A lone tryptophan sits in a loop at the binding site on bacterial 4-oxalocrotonate tautomerase, the target of this antibody Fv. All structures here are computed, so every effect on binding is a prediction rather than a measurement.

Target: MIVYKCLVNGRIAEPARERVREGLQRINAARFGVPPESLSVEFTEVAPGLWFTAGEPSQASMVLGSVPAGTDQPSRIALMDEVARMFSEITGAPYHDVMVVAADRSGA

Starting binder: VH: QVQLQQSGAEVKKPGESLKISCEASGYTFTHYWIGWVRQMPGKGLEWMGIIDPYRGRTRYSPPFQGQVTITADRSITTAYLEWSSLKASDTAMYYCARQSPIRGLNGFDPWGQGTLVTVSS VL: DIQMTQSPDSLAVSLGERATINCESSQTLSILNLDVYFLAWYQQKPGQPPKLLISWASNRASGVPDRFSGSGSGTSFTLTISSLQAEDVAVYYCQQDLFGLFTFGQGTRLEIK

Predicted starting complex, target first:
Amino acid sequence: MIVYKCLVNGRIAEPARERVREGLQRINAARFGVPPESLSVEFTEVAPGLWFTAGEPSQASMVLGSVPAGTDQPSRIALMDEVARMFSEITGAPYHDVMVVAADRSGA
Amino acid sequence: QVQLQQSGAEVKKPGESLKISCEASGYTFTHYWIGWVRQMPGKGLEWMGIIDPYRGRTRYSPPFQGQVTITADRSITTAYLEWSSLKASDTAMYYCARQSPIRGLNGFDPWGQGTLVTVSS
Amino acid sequence: DIQMTQSPDSLAVSLGERATINCESSQTLSILNLDVYFLAWYQQKPGQPPKLLISWASNRASGVPDRFSGSGSGTSFTLTISSLQAEDVAVYYCQQDLFGLFTFGQGTRLEIK
């Protein structure tokens, strides 16, 4: 089971959560052949002003996920950018406020 | 090609001002942060501070707060490190390096070639 | 502020043998108990700027040979060179960048025995 974790700056309603989950499933299926049923998403809502980036109160939301081990940097960056744009489109968060981490998936 | 090109070596006297530059090319300047790292002769790497050129915001490592000023000019995709009054202890190699916290590119990549600053009486 | 401590300060390893460098942080380098660690490793050869080797504790950067690997979790991390080559003589640094706050280890000098 592949788990994406979303730290949302503010609130995310069920319709948007479903669309984000579907987007992550679609992107990973298209790029890496991941079966949609093997990817789940967890959401954590954080009230604005309760977390920080670079020592300042943050407006950022964060999407923490993974890619297959050994994925090259261009492919990793392309996935992270597609995830950021998808999340931004669905949630309304500005593109520059969506942080995406896609580390190598540890042995599976 | 992503590149960071730094200004040339400087030889200065104590009390003089200095502004060194780091010109970025090959990527969208406002999508990445630029950090500055000091390496004193024979010593390790010290993070000095970082700038987000999209918002114009800076963060300094505590030893460097109030000691240097980091700025950026988006119109020429360049970051700067400035001293108002140099000390002999500022003699070091200074690197700029790119990071993308918004795209989870943990670590600095690429690095500039370095600018050697020598401050002697 | 997060302190980063490397060990050893220097080591000498024979060509073709394994080199191991450790890095300890004063606090956990992850968010929300995730298995993502905000730790990087760098190689600095004499007269050159540092070069990124490893991101997220274990992910090799583009163009980095397979003999370099990173591991670890929590506060304890390791850089391993499985079969030392002559060109691997350098100083190696670990670095944390949790939430855009950056701290380098003091460095580990690697030499050929």
């Amino acid at each position: 089971m592949i788990v994406y974790k979303c730290l949302v700056n503010g609130r995310i309603a069920e319709p948007a959560r479903e669309r984000v989950r579907e987007g992550l499933q679609r992107i990973n299926a298209a790029r890496f052949g991941v079966p949609p049923e093997s990817l789940s998403v967890e959401f954590t809502e954080v009230a604005p002003g309760l977390w920080f980036t670079a020592g300042e109160p943050s407006q950022a939301s964060m999407v923490l996920g993974s890619v297959p081990a050994g994925t090259d940097q261009p492919s990793r960056i392309a996935l992270m950018d597609e995830v950021a744009r998808m999340f931004s489109e669905i949630t309304g968060a500005p593109y520059h406020d969506v942080m995406v981490v896609a580390a190598d998936r540890s042995g599976a | 090609q992503v590149q960071l090109q730094q200004s040339g070596a400087e030889v200065k006297k104590p009390g003089e001002s200095l502004k060194i530059s780091c010109e970025a090319s090959g990527y969208t300047f406002t999508h990445y942060w630029i950090g500055w790292v000091r390496q004193m002769p024979g010593k390790g790497l010290e993070w000095m501070g970082i700038i987000d050129p999209y918002r114009g915001r800076t963060r300094y490592s505590p030893p460097f707060q109030g000691q240097v000023t980091i700025t950026a000019d988006r119109s020429i995709t360049t970051a700067y490190l400035e001293w108002s009054s140099l000390k002999a202890s500022d003699t070091a190699m200074y690197y700029c390096a790119r990071q993308s916290p918004i795209r989870g590119l943990n670590g600095f990549d690429p690095w500039g070639q370095g600018t050697l600053v020598t401050v002697s009486s | 502020d997060i302190q980063m401590t490397q060990s050893p300060d220097s080591l000498a390893v024979s060509l073709g043998e394994r080199a191991t460098i450790n890095c300890e942080s004063s606090q956990t380098l992850s968010i929300l108990n995730l298995d993502v660690y905000f730790l990087a490793w760098y190689q600095q050869k004499p007269g050159q700027p540092p070069k990124l080797l490893i991101s997220w504790a274990s992910n090799r950067a583009s163009g980095v040979p397979d003999r370099f690997s990173g591991s670890g979790s929590g506060t304890s991390f390791t850089l391993t060179i499985s079969s030392l080559q002559a060109e691997d003589v350098a100083v190696y640094y670990c670095q944390q960048d949790l939430f855009g706050l950056f701290t380098f280890g003091q460095g580990t000098r690697l030499e050929i025995k």

H: and L: mark the binder's heavy and light chains, each numbered sequentially; unprefixed residues belong to the target. Each mutant is built on and compared with the reference, the best design so far.

## Mutant 1

Problem: H:Y54 touches H96, L:F38 touches V101, and L:N59 hydrogen-bonds to R76 and the D104 backbone. Would H:Y54R + L:F38Y + L:N59T make the complex more or less stable?

Solution: Less stable, by prediction. The modelled pose is too uncertain for contacts to explain why.

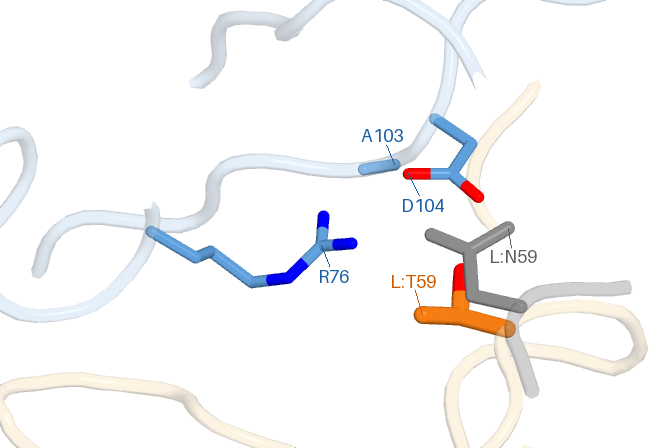
L:N59T is shown near R76, A103 and D104, with the old side chain gray, the new orange and target residues blue. In every panel, a dashed line is a polar contact in that particular model; the text follows the consensus of the predictions, so the two can differ.

## Mutant 2

Problem: H:W33 has no steady target contact, and H:P101 grazes M99. Rate H:W33S + H:P101S: helps, hurts, or neutral?

Solution: Neutral in the prediction, so the reference stays. H:S33 makes no steady contact and H:S101 grazes M80. Gains at H:R103 and L:V36 may offset losses at H:H31 and H:I102.

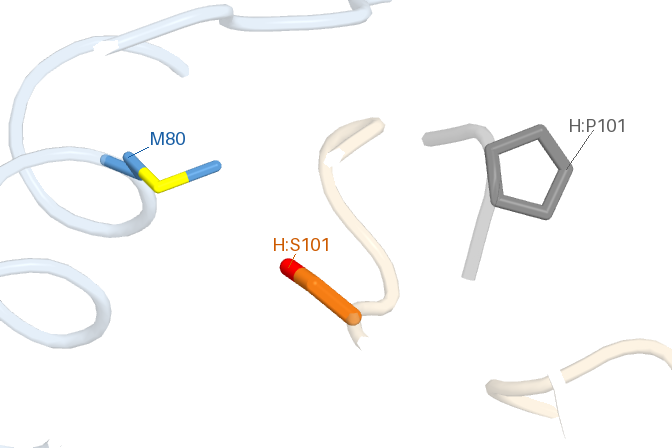
H:P101S appears near M80, with the old binder overlaid on the new pose.

## Mutant 3

Problem: H:P101 grazes M99, and L:S62 in CDR-L2 rests against Q73. Would H:P101S + L:S62D disrupt binding?

Solution: No, predicted binding improves, and this becomes the reference. L:D62 keeps the Q73 contact, while H:S101 has no steady partner. Elsewhere H:L105 leaves I77, and H:R59 gains a salt bridge to E56, which may explain the benefit.

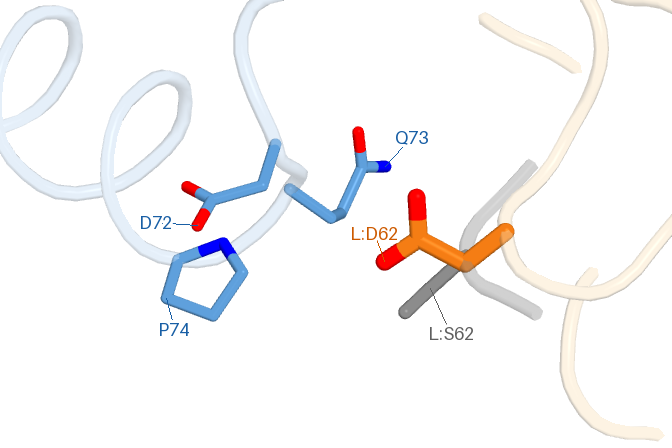
L:S62D is shown with D72, Q73 and P74.

## Mutant 4

Problem: H:Y54 lies against H96, and L:F38 against V101. Is H:Y54W + L:F38Y favourable or unfavourable for binding?

Solution: Strongly unfavourable, as modelled. Both rings keep their partners, so contacts leave this unexplained. Tryptophan may be too bulky, or tyrosine's hydroxyl costly to bury beside valine.

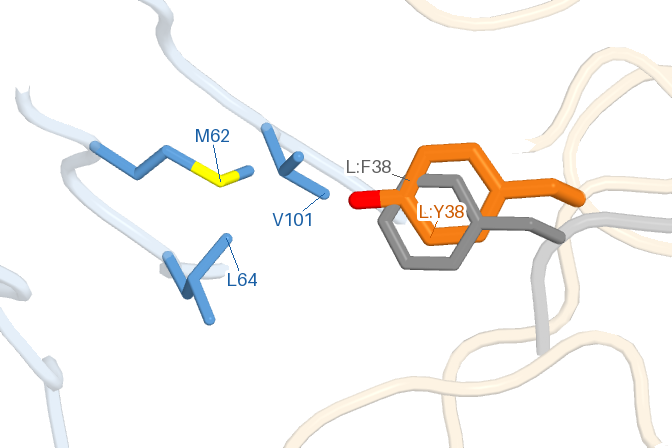
L:F38Y is shown with M62, L64 and V101.

## Mutant 5

Problem: L:N59 hydrogen-bonds to the D104 backbone, and L:G100 brushes A54. Does L:N59L + L:G100A sacrifice binding strength?

Solution: Yes, predicted strength falls sharply. L:L59 touches R76 and D104, but its side chain cannot hydrogen-bond. L:A100 meets T53 and A54, while L:I31 loses M62 and L:W56 loses R76. The new packing apparently cannot repay these losses.

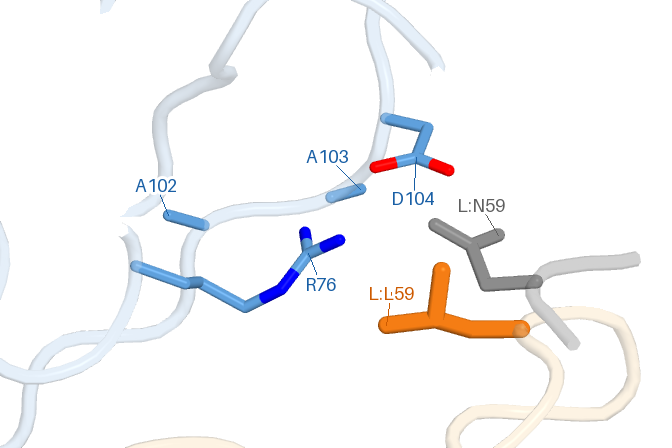
L:N59L appears beside R76, A102, A103 and D104.

## Mutant 6

Problem: H:Y54 touches H96, H:G104 grazes M80 and V100, and L:D62 touches Q73. With H:Y54R + H:G104S + L:D62S, would the complex be more or less stable?

Solution: Much less stable, by prediction. Those contacts persist and H:R54 adds a salt bridge to D97, but L:F99 loses the tryptophan, W51. An extra charge pair guarantees no gain, and the responsible mutation is unclear.

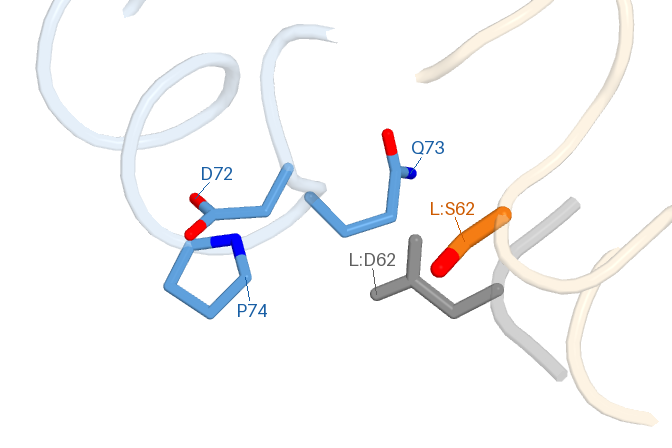
L:D62S appears beside D72, Q73 and P74.

## Mutant 7

Problem: H:R57 brushes Q59, L:I31 contacts M62 and L64, and L:W56 covers R76, V101, A102 and A103. Rate H:R57L + L:I31W + L:W56L: helps, hurts, or neutral?

Solution: It hurts predicted binding. H:L57 has no steady contact, L:W31 trades L64 for W51, and L:L56 keeps only V101 and A103. Leucine probably cannot replace tryptophan's broad face across this strand.

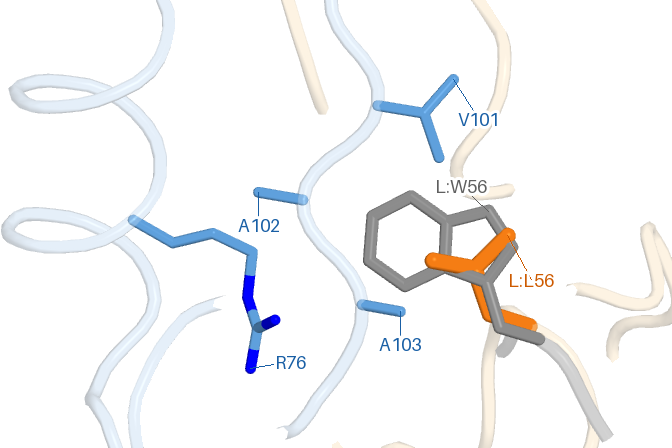
L:W56L is shown with R76, V101, A102 and A103.

## Mutant 8

Problem: H:R57 brushes Q59, L:L34 contacts K5 and L64, and L:N59 bonds to the D104 backbone. Would H:R57N + L:L34F + L:N59T disrupt binding?

Solution: No, it enhances predicted binding, and all three mutations enter the reference. L:F34 additionally reaches G65, and L:T59 preserves the hydrogen bond. H:N57 has no steady partner, and H:R59 loses its salt bridge. Wider aromatic packing may drive the gain, though no mutation is tested alone.

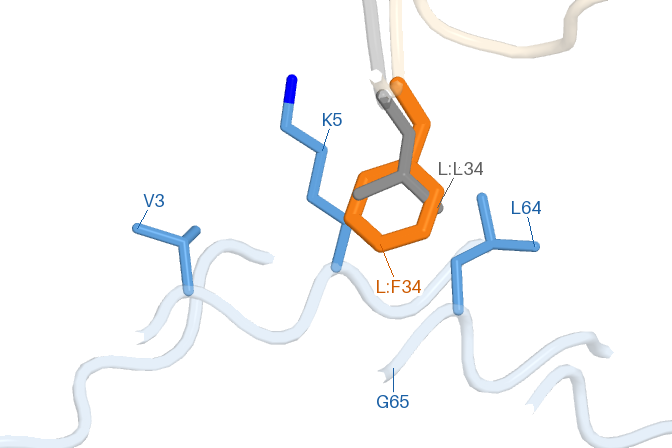
L:L34F appears among V3, K5, L64 and G65.

## Mutant 9

Problem: H:R59 hydrogen-bonds to the backbone of A54, and H:R103 to those of H96 and V98; H:L105 touches M99. State whether H:R59F + H:R103S + H:L105V is favourable or unfavourable.

Solution: Unfavourable, as modelled. H:F59 lies against A54 and E56 without the bond, while H:S103 and H:V105 only skim the target. Lost hydrogen bonds and shorter reach are likely causes.

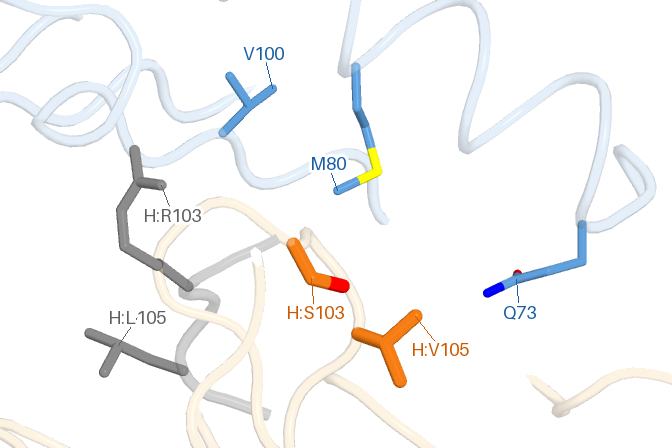
H:R103S + H:L105V appears near Q73, M80 and V100, with the old binder overlaid on the new pose.

## Mutant 10

Problem: H:R55 forms a salt bridge with D97, and H:G104 has no steady contact. Does H:R55F + H:G104D sacrifice binding strength?

Solution: Yes, the predicted loss is large. H:F55 touches H96 instead, and H:D104 grazes M80. Breaking the charge pair and placing a carboxylate near methionine could both be costly.

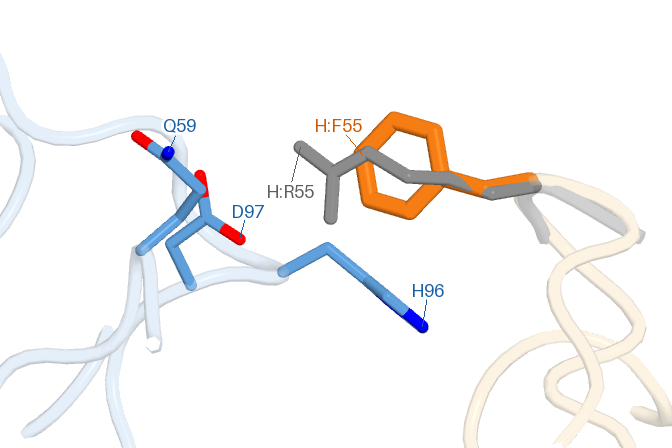
H:R55F is shown with Q59, H96 and D97.

## Mutant 11

Problem: H:I102 in CDR-H3 meets the helix residues I77 and D81. If H:I102P goes in, is the complex more or less stable?

Solution: More stable, by prediction, and this becomes the reference. H:P102 retains only I77, so contacts do not explain the gain. Proline may stiffen the loop in a suitable shape.

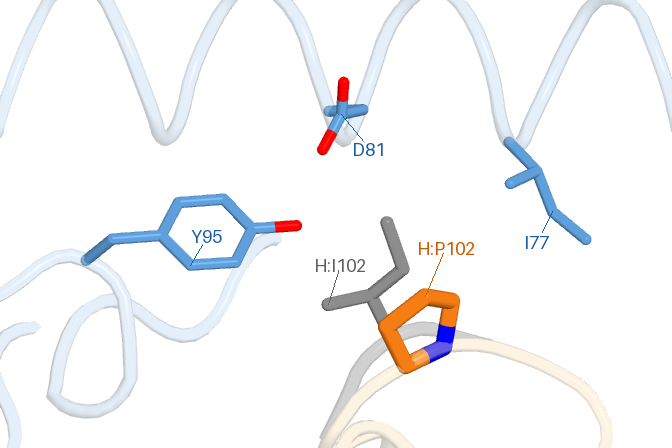
H:I102P appears beside I77, D81 and Y95.

## Mutant 12

Problem: H:N106 brushes Q73, and L:V36 rests on V101. Rate H:N106F + L:V36I: helps, hurts, or neutral?

Solution: It hurts computed binding. L:I36 adds L64, while H:F106 finds no steady partner. The larger side chains may crowd their loops, though the contacts show no clear cause.

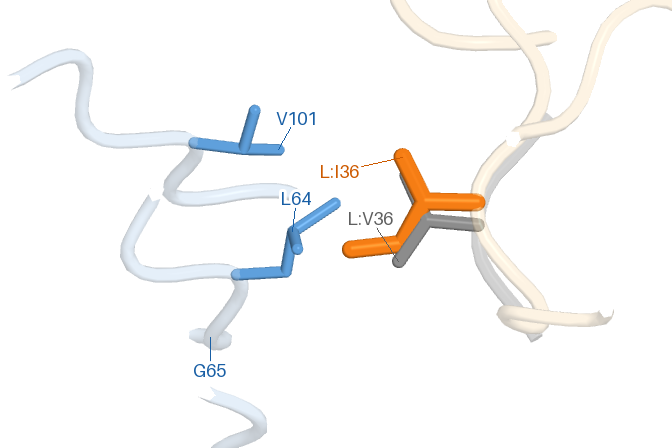
L:V36I is shown with L64, G65 and V101.

## Mutant 13

Problem: H:T30 grazes H96, and L:F38 lies against M62 and V101. Would H:T30N + L:F38K disrupt binding?

Solution: Yes, weaker binding is predicted. H:N30 still grazes H96, but L:K38 loses M62 and scarcely reaches V101. A charged side chain probably suits this hydrophobic patch poorly.

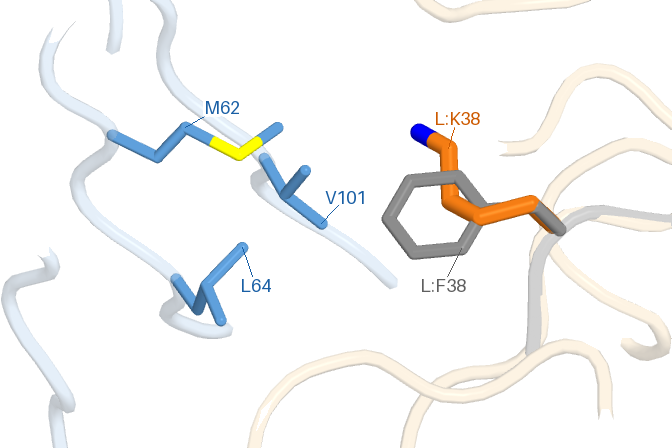
L:F38K appears beside M62, L64 and V101.

## Mutant 14

Problem: H:Y32 in CDR-H1 only brushes I77. Is H:Y32D favourable or unfavourable for binding?

Solution: Strongly unfavourable, by prediction. H:D32 has no steady contact and the pose shifts. H:R55 gains Q59, but H:S100, H:S101 and H:P102 lose Q73, M80 and I77 respectively. The tyrosine may brace CDR-H3 against the helix.

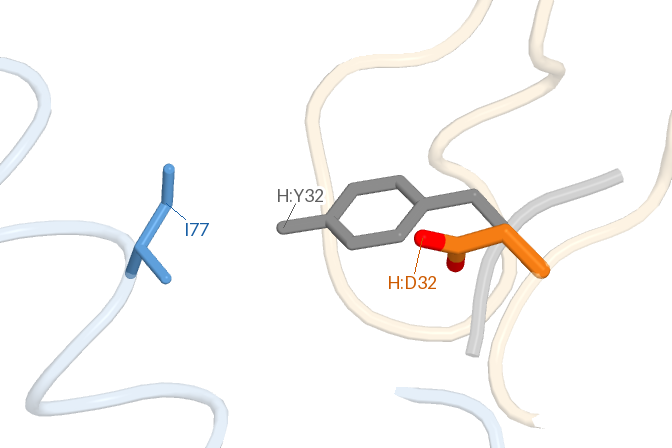
H:Y32D is shown near I77.

## Mutant 15

Problem: H:P102 touches I77, H:R103 contacts Y95 and H96 and bonds to the V98 backbone, and L:V36 touches V101. Does H:P102M + H:R103W + L:V36N sacrifice binding strength?

Solution: Yes, predicted strength drops steeply. H:M102 moves to Y95, H:W103 to M99 and L:N36 to A103, while L:F34 trades K5 for V101. Losing proline's rigidity, arginine's hydrogen bond or valine's nonpolar fit could each contribute.

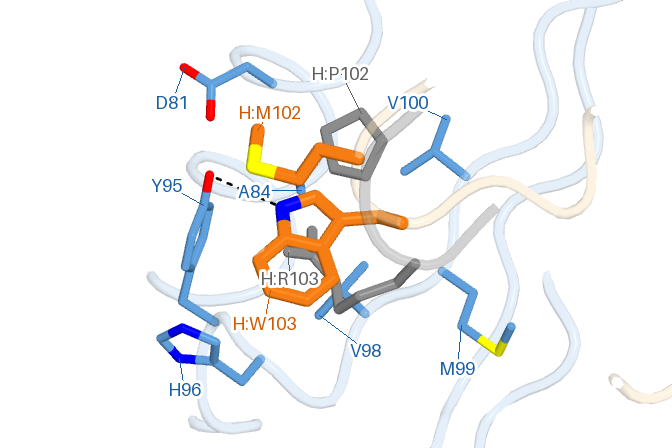
H:P102M + H:R103W appears with D81, A84, Y95, H96, V98, M99 and V100.

## Mutant 16

Problem: L:T59 touches D104 and hydrogen-bonds to its backbone. Would L:T59K make the complex more or less stable?

Solution: Less stable, as computed. L:K59 still touches D104 but loses the bond and lies against R76. Repulsion between the positive charges probably adds to the cost.

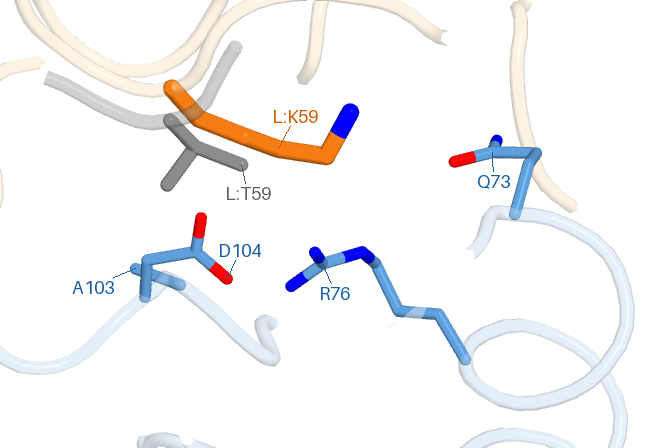
L:T59K is shown with Q73, R76, A103 and D104.

## What the target wants

The best design is mutant 11, predicted to bind far better than the start. It carries H:R57N + H:P101S + H:I102P + L:L34F + L:N59T + L:S62D.

Final binder: VH: QVQLQQSGAEVKKPGESLKISCEASGYTFTHYWIGWVRQMPGKGLEWMGIIDPYRGNTRYSPPFQGQVTITADRSITTAYLEWSSLKASDTAMYYCARQSSPRGLNGFDPWGQGTLVTVSS VL: DIQMTQSPDSLAVSLGERATINCESSQTLSILNFDVYFLAWYQQKPGQPPKLLISWASTRADGVPDRFSGSGSGTSFTLTISSLQAEDVAVYYCQQDLFGLFTFGQGTRLEIK

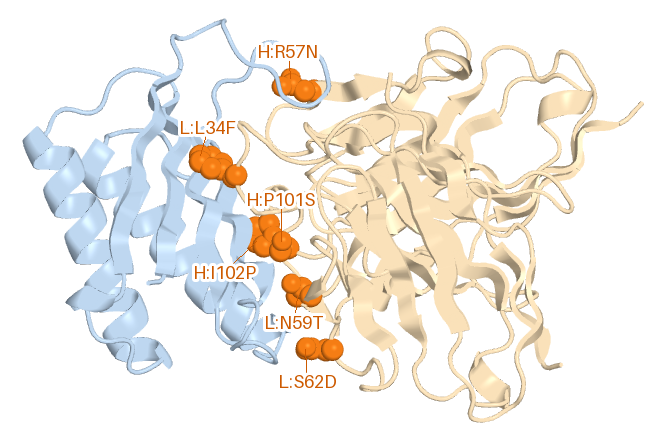
The final complex shows the target pale blue, the binder pale orange and the changed side chains as orange spheres.

The predictions favour hydrophobic cover over the target's strands: L:F34 on K5 and L64, L:V36 and L:F38 on V101, and the broad L:W56 across V101 to A103. At the helix, they favour rigid H:P102 against I77, apparently supported by aromatic H:Y32, and L:D62 beside Q73.

The preferred polar anchors are H:R55 paired with D97, H:R59 and H:R103 bonding to the backbones of A54 and V98, and a small, neutral hydrogen-bonding residue at L:59 for D104.

Single mutations argue against lysine at L:59 and aspartate at H:32. Combined mutations argue, less certainly, against removing the anchoring arginines, replacing H:Y54, enlarging H:G104, shrinking L:W56 or making L:F38 more polar.